# Antibody design against a UspA domain protein

The target is a UspA domain protein from Nitrosotalea: MFKHIFVPYDGSNYSKHAFQVALEIATKFGSKITLVTCLFRPPEDESFYISEHIKNMDSLKNNAIIDLARLQEIAKVNKISADVHVMSCNSAVEALTTFANSNKVDLIVMGTRGNTGFKPLLLGSVSIGVSQHATCPILLVK

The starting antibody Fv, numbered sequentially along each chain, is: VH: EVKLEESGGGLVQPGGSMKLSCAASGFVFSNQYMDWVRQSPEKGLEWVAEIRTETDNYATNYAESVKGRFTISRDDSRSVVYLQMNNLKPEDTGIYYCTGQSYNYWGQGTTLTVSS VL: DIVLTQSPASLAVSLGQRATISCRASESLNSYGLYGFNWFQQKAGQPPKFLIYAVSKLASGVPARFSGSGSGTDFSLIIHPVEEDDTAVYFCQQSDENTWTFGGGTKLEIK

Structure prediction before any mutation:
Amino acid sequence: MFKHIFVPYDGSNYSKHAFQVALEIATKFGSKITLVTCLFRPPEDESFYISEHIKNMDSLKNNAIIDLARLQEIAKVNKISADVHVMSCNSAVEALTTFANSNKVDLIVMGTRGNTGFKPLLLGSVSIGVSQHATCPILLVK
Amino acid sequence: EVKLEESGGGLVQPGGSMKLSCAASGFVFSNQYMDWVRQSPEKGLEWVAEIRTETDNYATNYAESVKGRFTISRDDSRSVVYLQMNNLKPEDTGIYYCTGQSYNYWGQGTTLTVSS
Amino acid sequence: DIVLTQSPASLAVSLGQRATISCRASESLNSYGLYGFNWFQQKAGQPPKFLIYAVSKLASGVPARFSGSGSGTDFSLIIHPVEEDDTAVYFCQQSDENTWTFGGGTKLEIK
Repeated sequence: MFKHIFVPYDGSNYSKHAFQVALEIATKFGSKITLVTCLFRPPEDESFYISEHIKNMDSLKNNAIIDLARLQEIAKVNKISADVHVMSCNSAVEALTTFANSNKVDLIVMGTRGNTGFKPLLLGSVSIGVSQHATCPILLVK
Repeated sequence: EVKLEESGGGLVQPGGSMKLSCAASGFVFSNQYMDWVRQSPEKGLEWVAEIRTETDNYATNYAESVKGRFTISRDDSRSVVYLQMNNLKPEDTGIYYCTGQSYNYWGQGTTLTVSS
Repeated sequence: DIVLTQSPASLAVSLGQRATISCRASESLNSYGLYGFNWFQQKAGQPPKFLIYAVSKLASGVPARFSGSGSGTDFSLIIHPVEEDDTAVYFCQQSDENTWTFGGGTKLEIK
């Protein structure tokens, strides 16, 4: 049970806390972890400046890779196998739920909010959407 | 219930070779990094080697004192981790523990004595 | 490599009192190193038992009378109140990405 934990990560304190909770679960169940960051693709009409968009996406991808590598190191020092992915996304909900289903994830651990989340009284739109569309258990972390 | 059981220890002369095994059950072995840790009265606890998972391309790490002489390996289909020890020295004497699942589980150990 | 120096080497504490065990790292641990800073308990004739991880978090089944703290180079394990079952050798341990390092151990006895 809980052999493969999926942790969506956007750099927010919510997603950092979700990762810490996932580490604790992984040590108890002997799980592996997959960390995923979605990068928002610009709308098609903004692609008129294709070379600038390529540079911007490369910079964002590199920053995400660096951030995820830091989390991967934390998992490794705890003897937990962690795989990391950066995806280009039109919809974080669609990308995250498709990835989880395709990779036979059996637990999603994610923050209640992300970088653009509302104040503490409401769940973020991504966490709501993933909760509604995922086919495995979800643990939302405040 | 997690179980780790080491075997293969014994008496060997300096310069000799020995292979240790650790049989694992009760967890998803293929998800777990596995380690050998040894203990002697003189040096206390001393990490020896680590082997990682398929996700990590089965990367290995060794303590400097055993590099080039020891080889850790694993068989995920049998849930066993091995330690091949060559060119053994008296300072390799000790109890060898297998450990896994993020330090939570340790075997009872197998004793290696390197003596003429 | 980081060297861990434990003090004292042995400690005798009366039942119900506080035991404090110190561990000093040869260099300051960064944020990754703190996640890999642990304590182990070893009773006579037994393998080591995982006690505290990530400086201060209790491993499964460890009673609340054990606590850990520290930052930088200085770390502590506190046992309060001490019980007879706590007679053991205690080791601090640090992992980085590629290596493990153990302290030399502290023997706790109940007087």

All structures and binding outcomes here come from computation, not measurement.

## The heavy-chain loops

What happens when heavy-chain Y33D, T55F and D56L are combined with light-chain G36N? In the heavy chain, Tyr33 rests against the target's Lys76, Lys79, Ile80 and Ser81, Thr55 meets Asp83, and Asp56 hydrogen-bonds to Ser81. Light-chain Gly36 grazes target Val77.

The mutant is predicted to be very harmful, and no reliable bound arrangement emerges. Losing both an aromatic platform and a hydrogen bond may explain this, but no single mutation can be blamed.

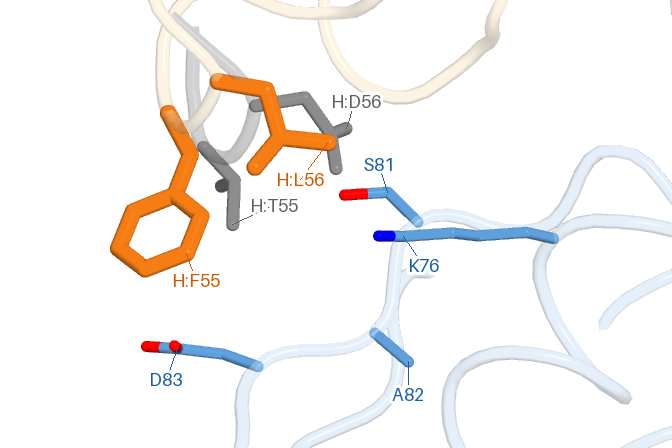
Heavy-chain T55F and D56L are overlaid on the earlier pose near target Lys76, Ser81 and Asp83, with old side chains gray, new ones orange and target residues blue. These views use one predicted model apiece and draw its polar contacts as dashes; the description keeps to bonds found in a majority of the models.

What about heavy-chain N104R, where the asparagine hydrogen-bonds to the backbone of target Thr27?

The modelled interaction gets stronger, and this mutant becomes the baseline. Arg104 lies against Thr27 without that bond. Elsewhere, heavy-chain Thr55 gains contact with target Ser81, and light-chain Tyr53 hydrogen-bonds to target Glu24, so the benefit may come from a small resettling of the interface.

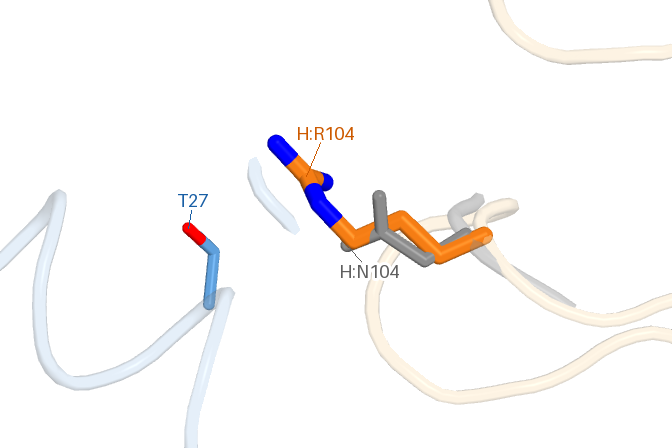
Heavy-chain N104R is shown beside target Thr27.

## Where both chains meet the target's helices

How does the design respond to heavy-chain E50A with light-chain Y35A, S95T and E97T? The two glutamates form salt bridges, Glu50 with target Lys79 and Glu97 with target Lys76, though Glu97 also sits near the like-charged Glu73. Tyr35 hydrogen-bonds to target Gln20 and leans on Ile74, while Ser95 skims Val77.

This set is predicted to weaken binding sharply, leaving the antibody's placement uncertain. Depriving two target lysines of acidic partners is a plausible cause, though untested separately.

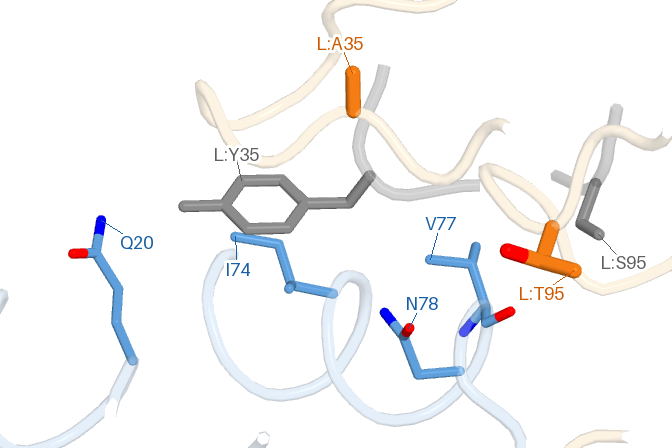
Light-chain Y35A and S95T are overlaid on the earlier pose near target Gln20, Ile74, Val77 and Asn78.

What does heavy-chain R104M do, replacing the arginine against target Thr27 with a long, uncharged side chain?

It is predicted to be harmful. Methionine still touches Thr27, but heavy-chain Thr55 and Ser102 lose contact with target Ser81 and Thr27, respectively, and light-chain Tyr35 loses its bond to Gln20. Merely touching Thr27 seems insufficient, and a polar tip may suit this spot better.

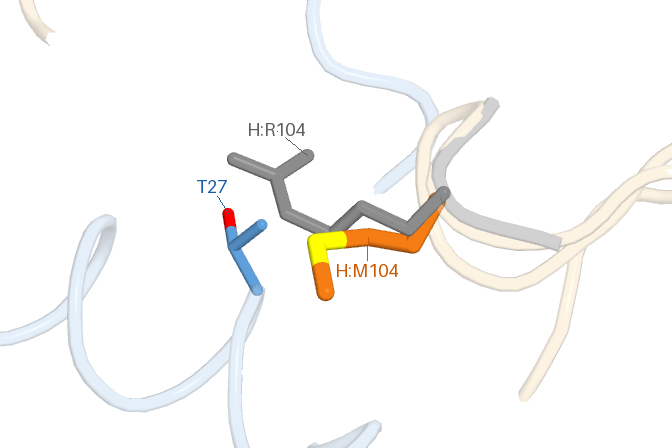
Heavy-chain R104M is shown beside target Thr27.

Does light-chain S95G matter, given that the serine only brushes target Val77?

The mutation is predicted to strengthen binding and joins Arg104 in the baseline. Glycine touches Val77 just as faintly, and heavy-chain Ser102 loses contact with target Thr27. The contacts do not explain the gain, though extra room or backbone freedom might.

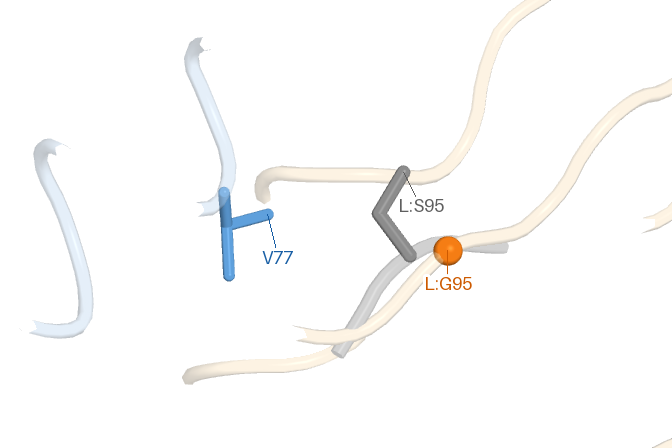
Light-chain S95G is shown near target Val77.

## The light chain and its neighbours

What follows from light-chain Y35T, at the tyrosine that hydrogen-bonds to target Gln20 and lies against Gln20 and Ile74?

It is predicted to be harmless, with no gain, so the baseline stands. Threonine only grazes target Val77. Nearby, light-chain Tyr32 leaves target Ile74 while light-chain Leu34 meets Glu73. The loop apparently adjusts, making the Gln20 bond dispensable.

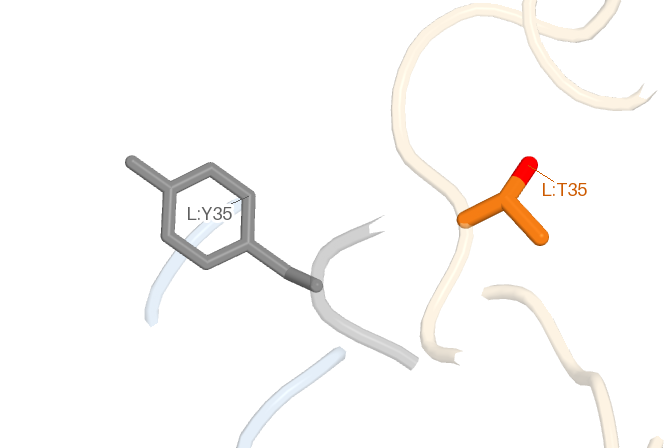
Light-chain Y35T is shown with the old binder overlaid on the new pose and no target residue close enough to draw.

And light-chain Y53R, where a framework tyrosine rests on target Glu24 and hydrogen-bonds to it?

The modelled interaction stays about as strong, and the baseline keeps tyrosine. Arginine forms a salt bridge with Glu24 and a hydrogen bond to target Asn78, but light-chain Lys57 loses its own bridge to Glu24. Trading one positive partner for another probably adds little.

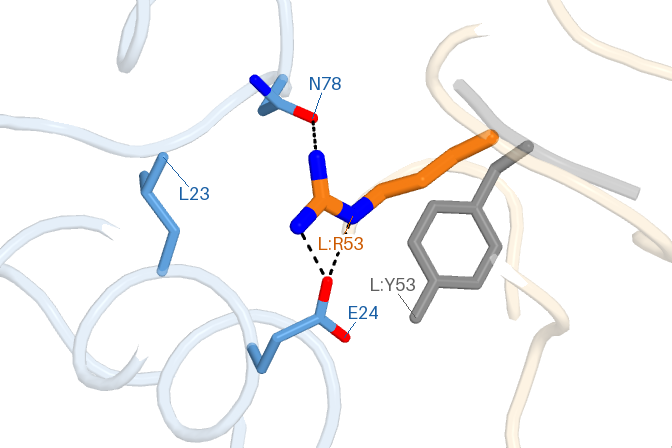
Light-chain Y53R is shown with target Leu23, Glu24 and Asn78.

Where do heavy-chain E50D and S102G lead when joined by light-chain K57T and D96T? Glu50 pairs with target Lys79, while Ser102 touches that lysine and hydrogen-bonds to the backbone of Asn78. Lys57 pairs with target Glu24, and Asp96 is at the fringe of Val77.

Together they are predicted to weaken binding. Asp50 preserves the salt bridge and Thr96 remains peripheral, but Gly102 and Thr57 retain only glancing contacts. Heavy-chain Thr55 also leaves target Ser81. The lost polar interactions are likely contributors, although their shares are unknown.

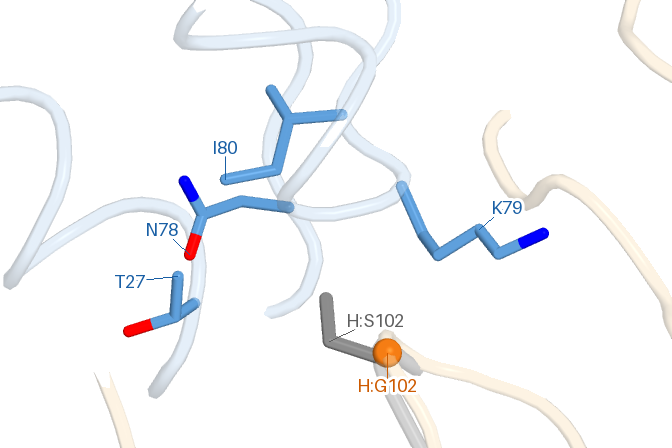
Heavy-chain S102G is shown with target Thr27, Asn78, Lys79 and Ile80.

## Around target Lys3, Thr27 and Gly30

What comes of heavy-chain V28T, which puts a hydroxyl in place of one methyl on the valine touching target Lys3?

The swap is predicted to be neutral and is not kept. Threonine makes only faint contact with target Lys3 and Gly30, suggesting that the valine's packing contributes little.

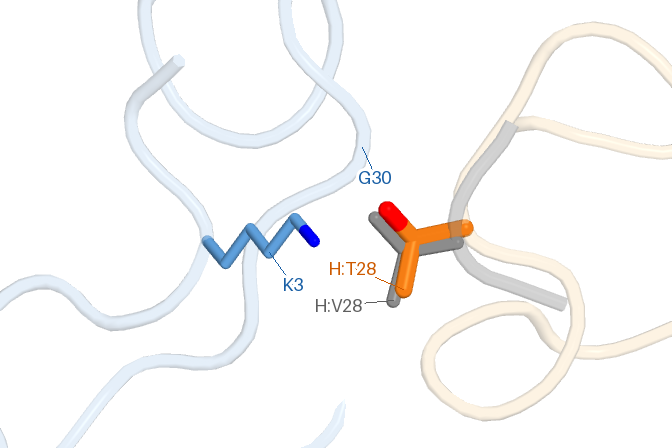
Heavy-chain V28T is shown near target Lys3 and Gly30.

Now what if heavy-chain V28T, Q32S and R104N arrive together with light-chain Y53R? In the baseline, Val28 touches target Lys3, Gln32 lies against Gly30 and bonds to its backbone, Arg104 meets Thr27, and Tyr53 bonds to Glu24.

This combination is predicted to be helpful and becomes the baseline, retaining light-chain Gly95. Thr28 stays marginal and Ser32 has no lasting target contact. Asn104 recovers its backbone bond to target Thr27, which Arg53 and heavy-chain Ser102 now both touch.

V28T and Y53R were each neutral alone, and Q32S is never tested alone. Perhaps Arg53 takes over beside Thr27 as Arg104 departs, but the credit belongs to the group.

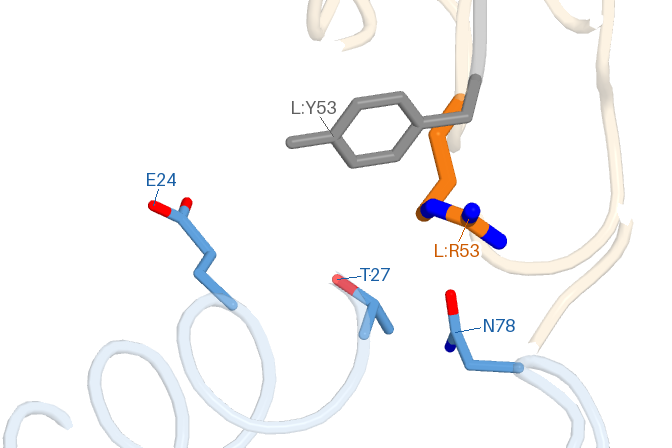
Light-chain Y53R is shown with target Glu24, Thr27 and Asn78.

How does heavy-chain N31D fare? The asparagine hydrogen-bonds to the backbones of target Lys3 and Gly30 and rests against Lys32.

The modelled interaction gets weaker. Aspartate holds no stable contact, and heavy-chain Gln101 loses its backbone bond to target Lys28, though light-chain Tyr35 picks up target Leu23. Asparagine's side chain can donate hydrogen bonds to backbone carbonyls and aspartate's cannot, which probably outweighs any attraction to the nearby lysines.

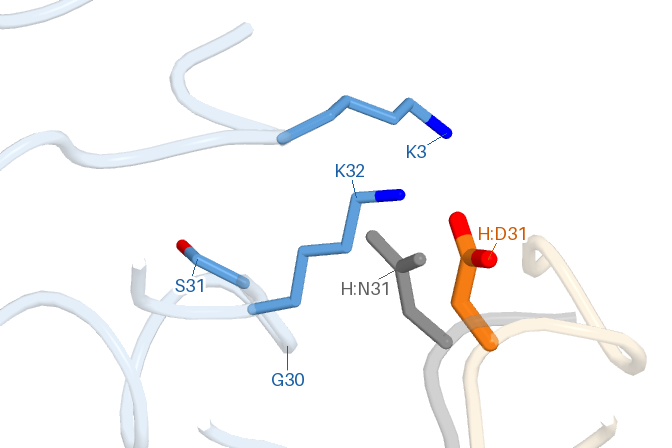
Heavy-chain N31D is shown with target Lys3, Gly30, Ser31 and Lys32.

## From target Arg70 to Lys79

Consider heavy-chain D35N and S102I with light-chain Y32P and E97R: what is their joint effect? Asp35 pairs with target Lys79, and Ser102 touches Thr27 and bonds to the Asn78 backbone. Tyr32 covers target Arg70, Glu73 and Ile74, while Glu97 pairs with Lys76 near Glu73.

The mutant is predicted to be severely harmful, with no dependable model of the complex. Neutralizing one lysine's partner, reversing the charge facing another, or losing the ring or hydroxyl could each contribute.

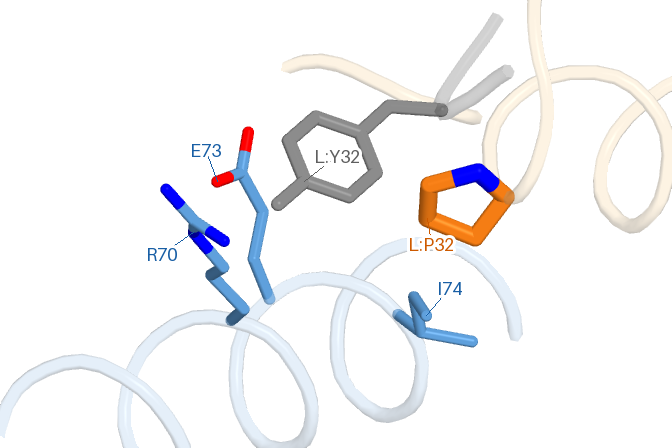
Light-chain Y32P is overlaid on the earlier pose beside target Arg70, Glu73 and Ile74.

What would light-chain Y35H change, with the tyrosine still bonded to target Gln20 and resting on Ile74?

Predicted binding hardly moves, so tyrosine stays. Histidine keeps the Ile74 contact without the Gln20 bond. As with threonine, that bond appears optional.

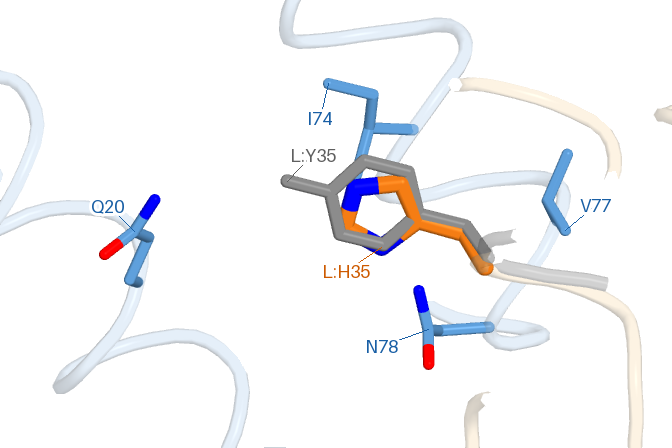
Light-chain Y35H is shown with target Gln20, Ile74, Val77 and Asn78.

What results from heavy-chain D35E and Y103G with light-chain G95H and E97P? Asp35 pairs with target Lys79 and Tyr103 lies against it. Gly95 skims target Val77, and Glu97 pairs with Lys76 near Glu73.

The modelled interaction gets much weaker. Glu35 scarcely reaches Lys79, Gly103 loses contact, and heavy-chain Arg52 leaves target Lys76 and sits near the like-charged Lys79. His95 bonds to the Val77 backbone and touches Val77 and Lys79. Pro97 and light-chain Tyr32 also meet Val77, the latter leaving Arg70. These new contacts apparently cannot offset the disruption around both lysines.

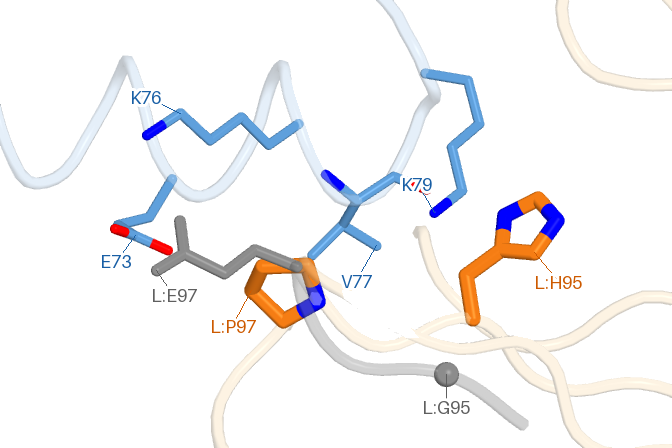
Light-chain E97P and G95H are shown with target Glu73, Lys76, Val77 and Lys79.

## The interface as a whole

The best design carries heavy-chain V28T and Q32S and light-chain Y53R and S95G, with heavy-chain position 104 back to asparagine. It is predicted to bind far more strongly than the start, through a confidently modelled interface.

Its sequence is: VH: EVKLEESGGGLVQPGGSMKLSCAASGFTFSNSYMDWVRQSPEKGLEWVAEIRTETDNYATNYAESVKGRFTISRDDSRSVVYLQMNNLKPEDTGIYYCTGQSYNYWGQGTTLTVSS VL: DIVLTQSPASLAVSLGQRATISCRASESLNSYGLYGFNWFQQKAGQPPKFLIRAVSKLASGVPARFSGSGSGTDFSLIIHPVEEDDTAVYFCQQGDENTWTFGGGTKLEIK

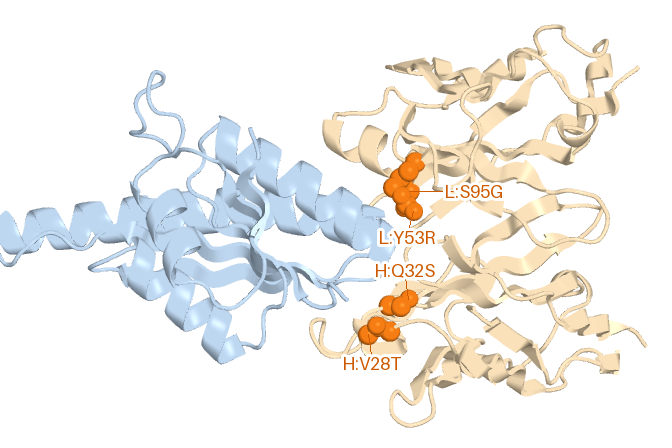
The final complex shows the target in pale blue, the binder in pale orange and side chains that differ from the start as orange spheres.

The predictions favor surrounding target Lys79 with acids, heavy-chain Asp35 and Glu50, and rings, heavy-chain Tyr33 and Tyr103 and light-chain Trp100. Light-chain Glu97 supplies an acid for target Lys76, and light-chain Tyr32 covers the adjoining helix surface. Heavy-chain Thr53 and Asp56 offer hydrogen bonds to target Ser81. Evidence for these roles comes from modelled contacts and grouped mutations.

The predictions also favor polar side chains that bond to the target's backbone: heavy-chain Asn31, Gln101, Ser102 and Asn104. At 104, arginine also works while light-chain 53 is tyrosine. Glycine suits light-chain 95, whereas light-chain 35 and heavy-chain 28 tolerate the substitutions tried singly.

They argue against aspartate at heavy-chain 31, methionine at heavy-chain 104, and combinations that strip the acids and rings from target Lys76 and Lys79.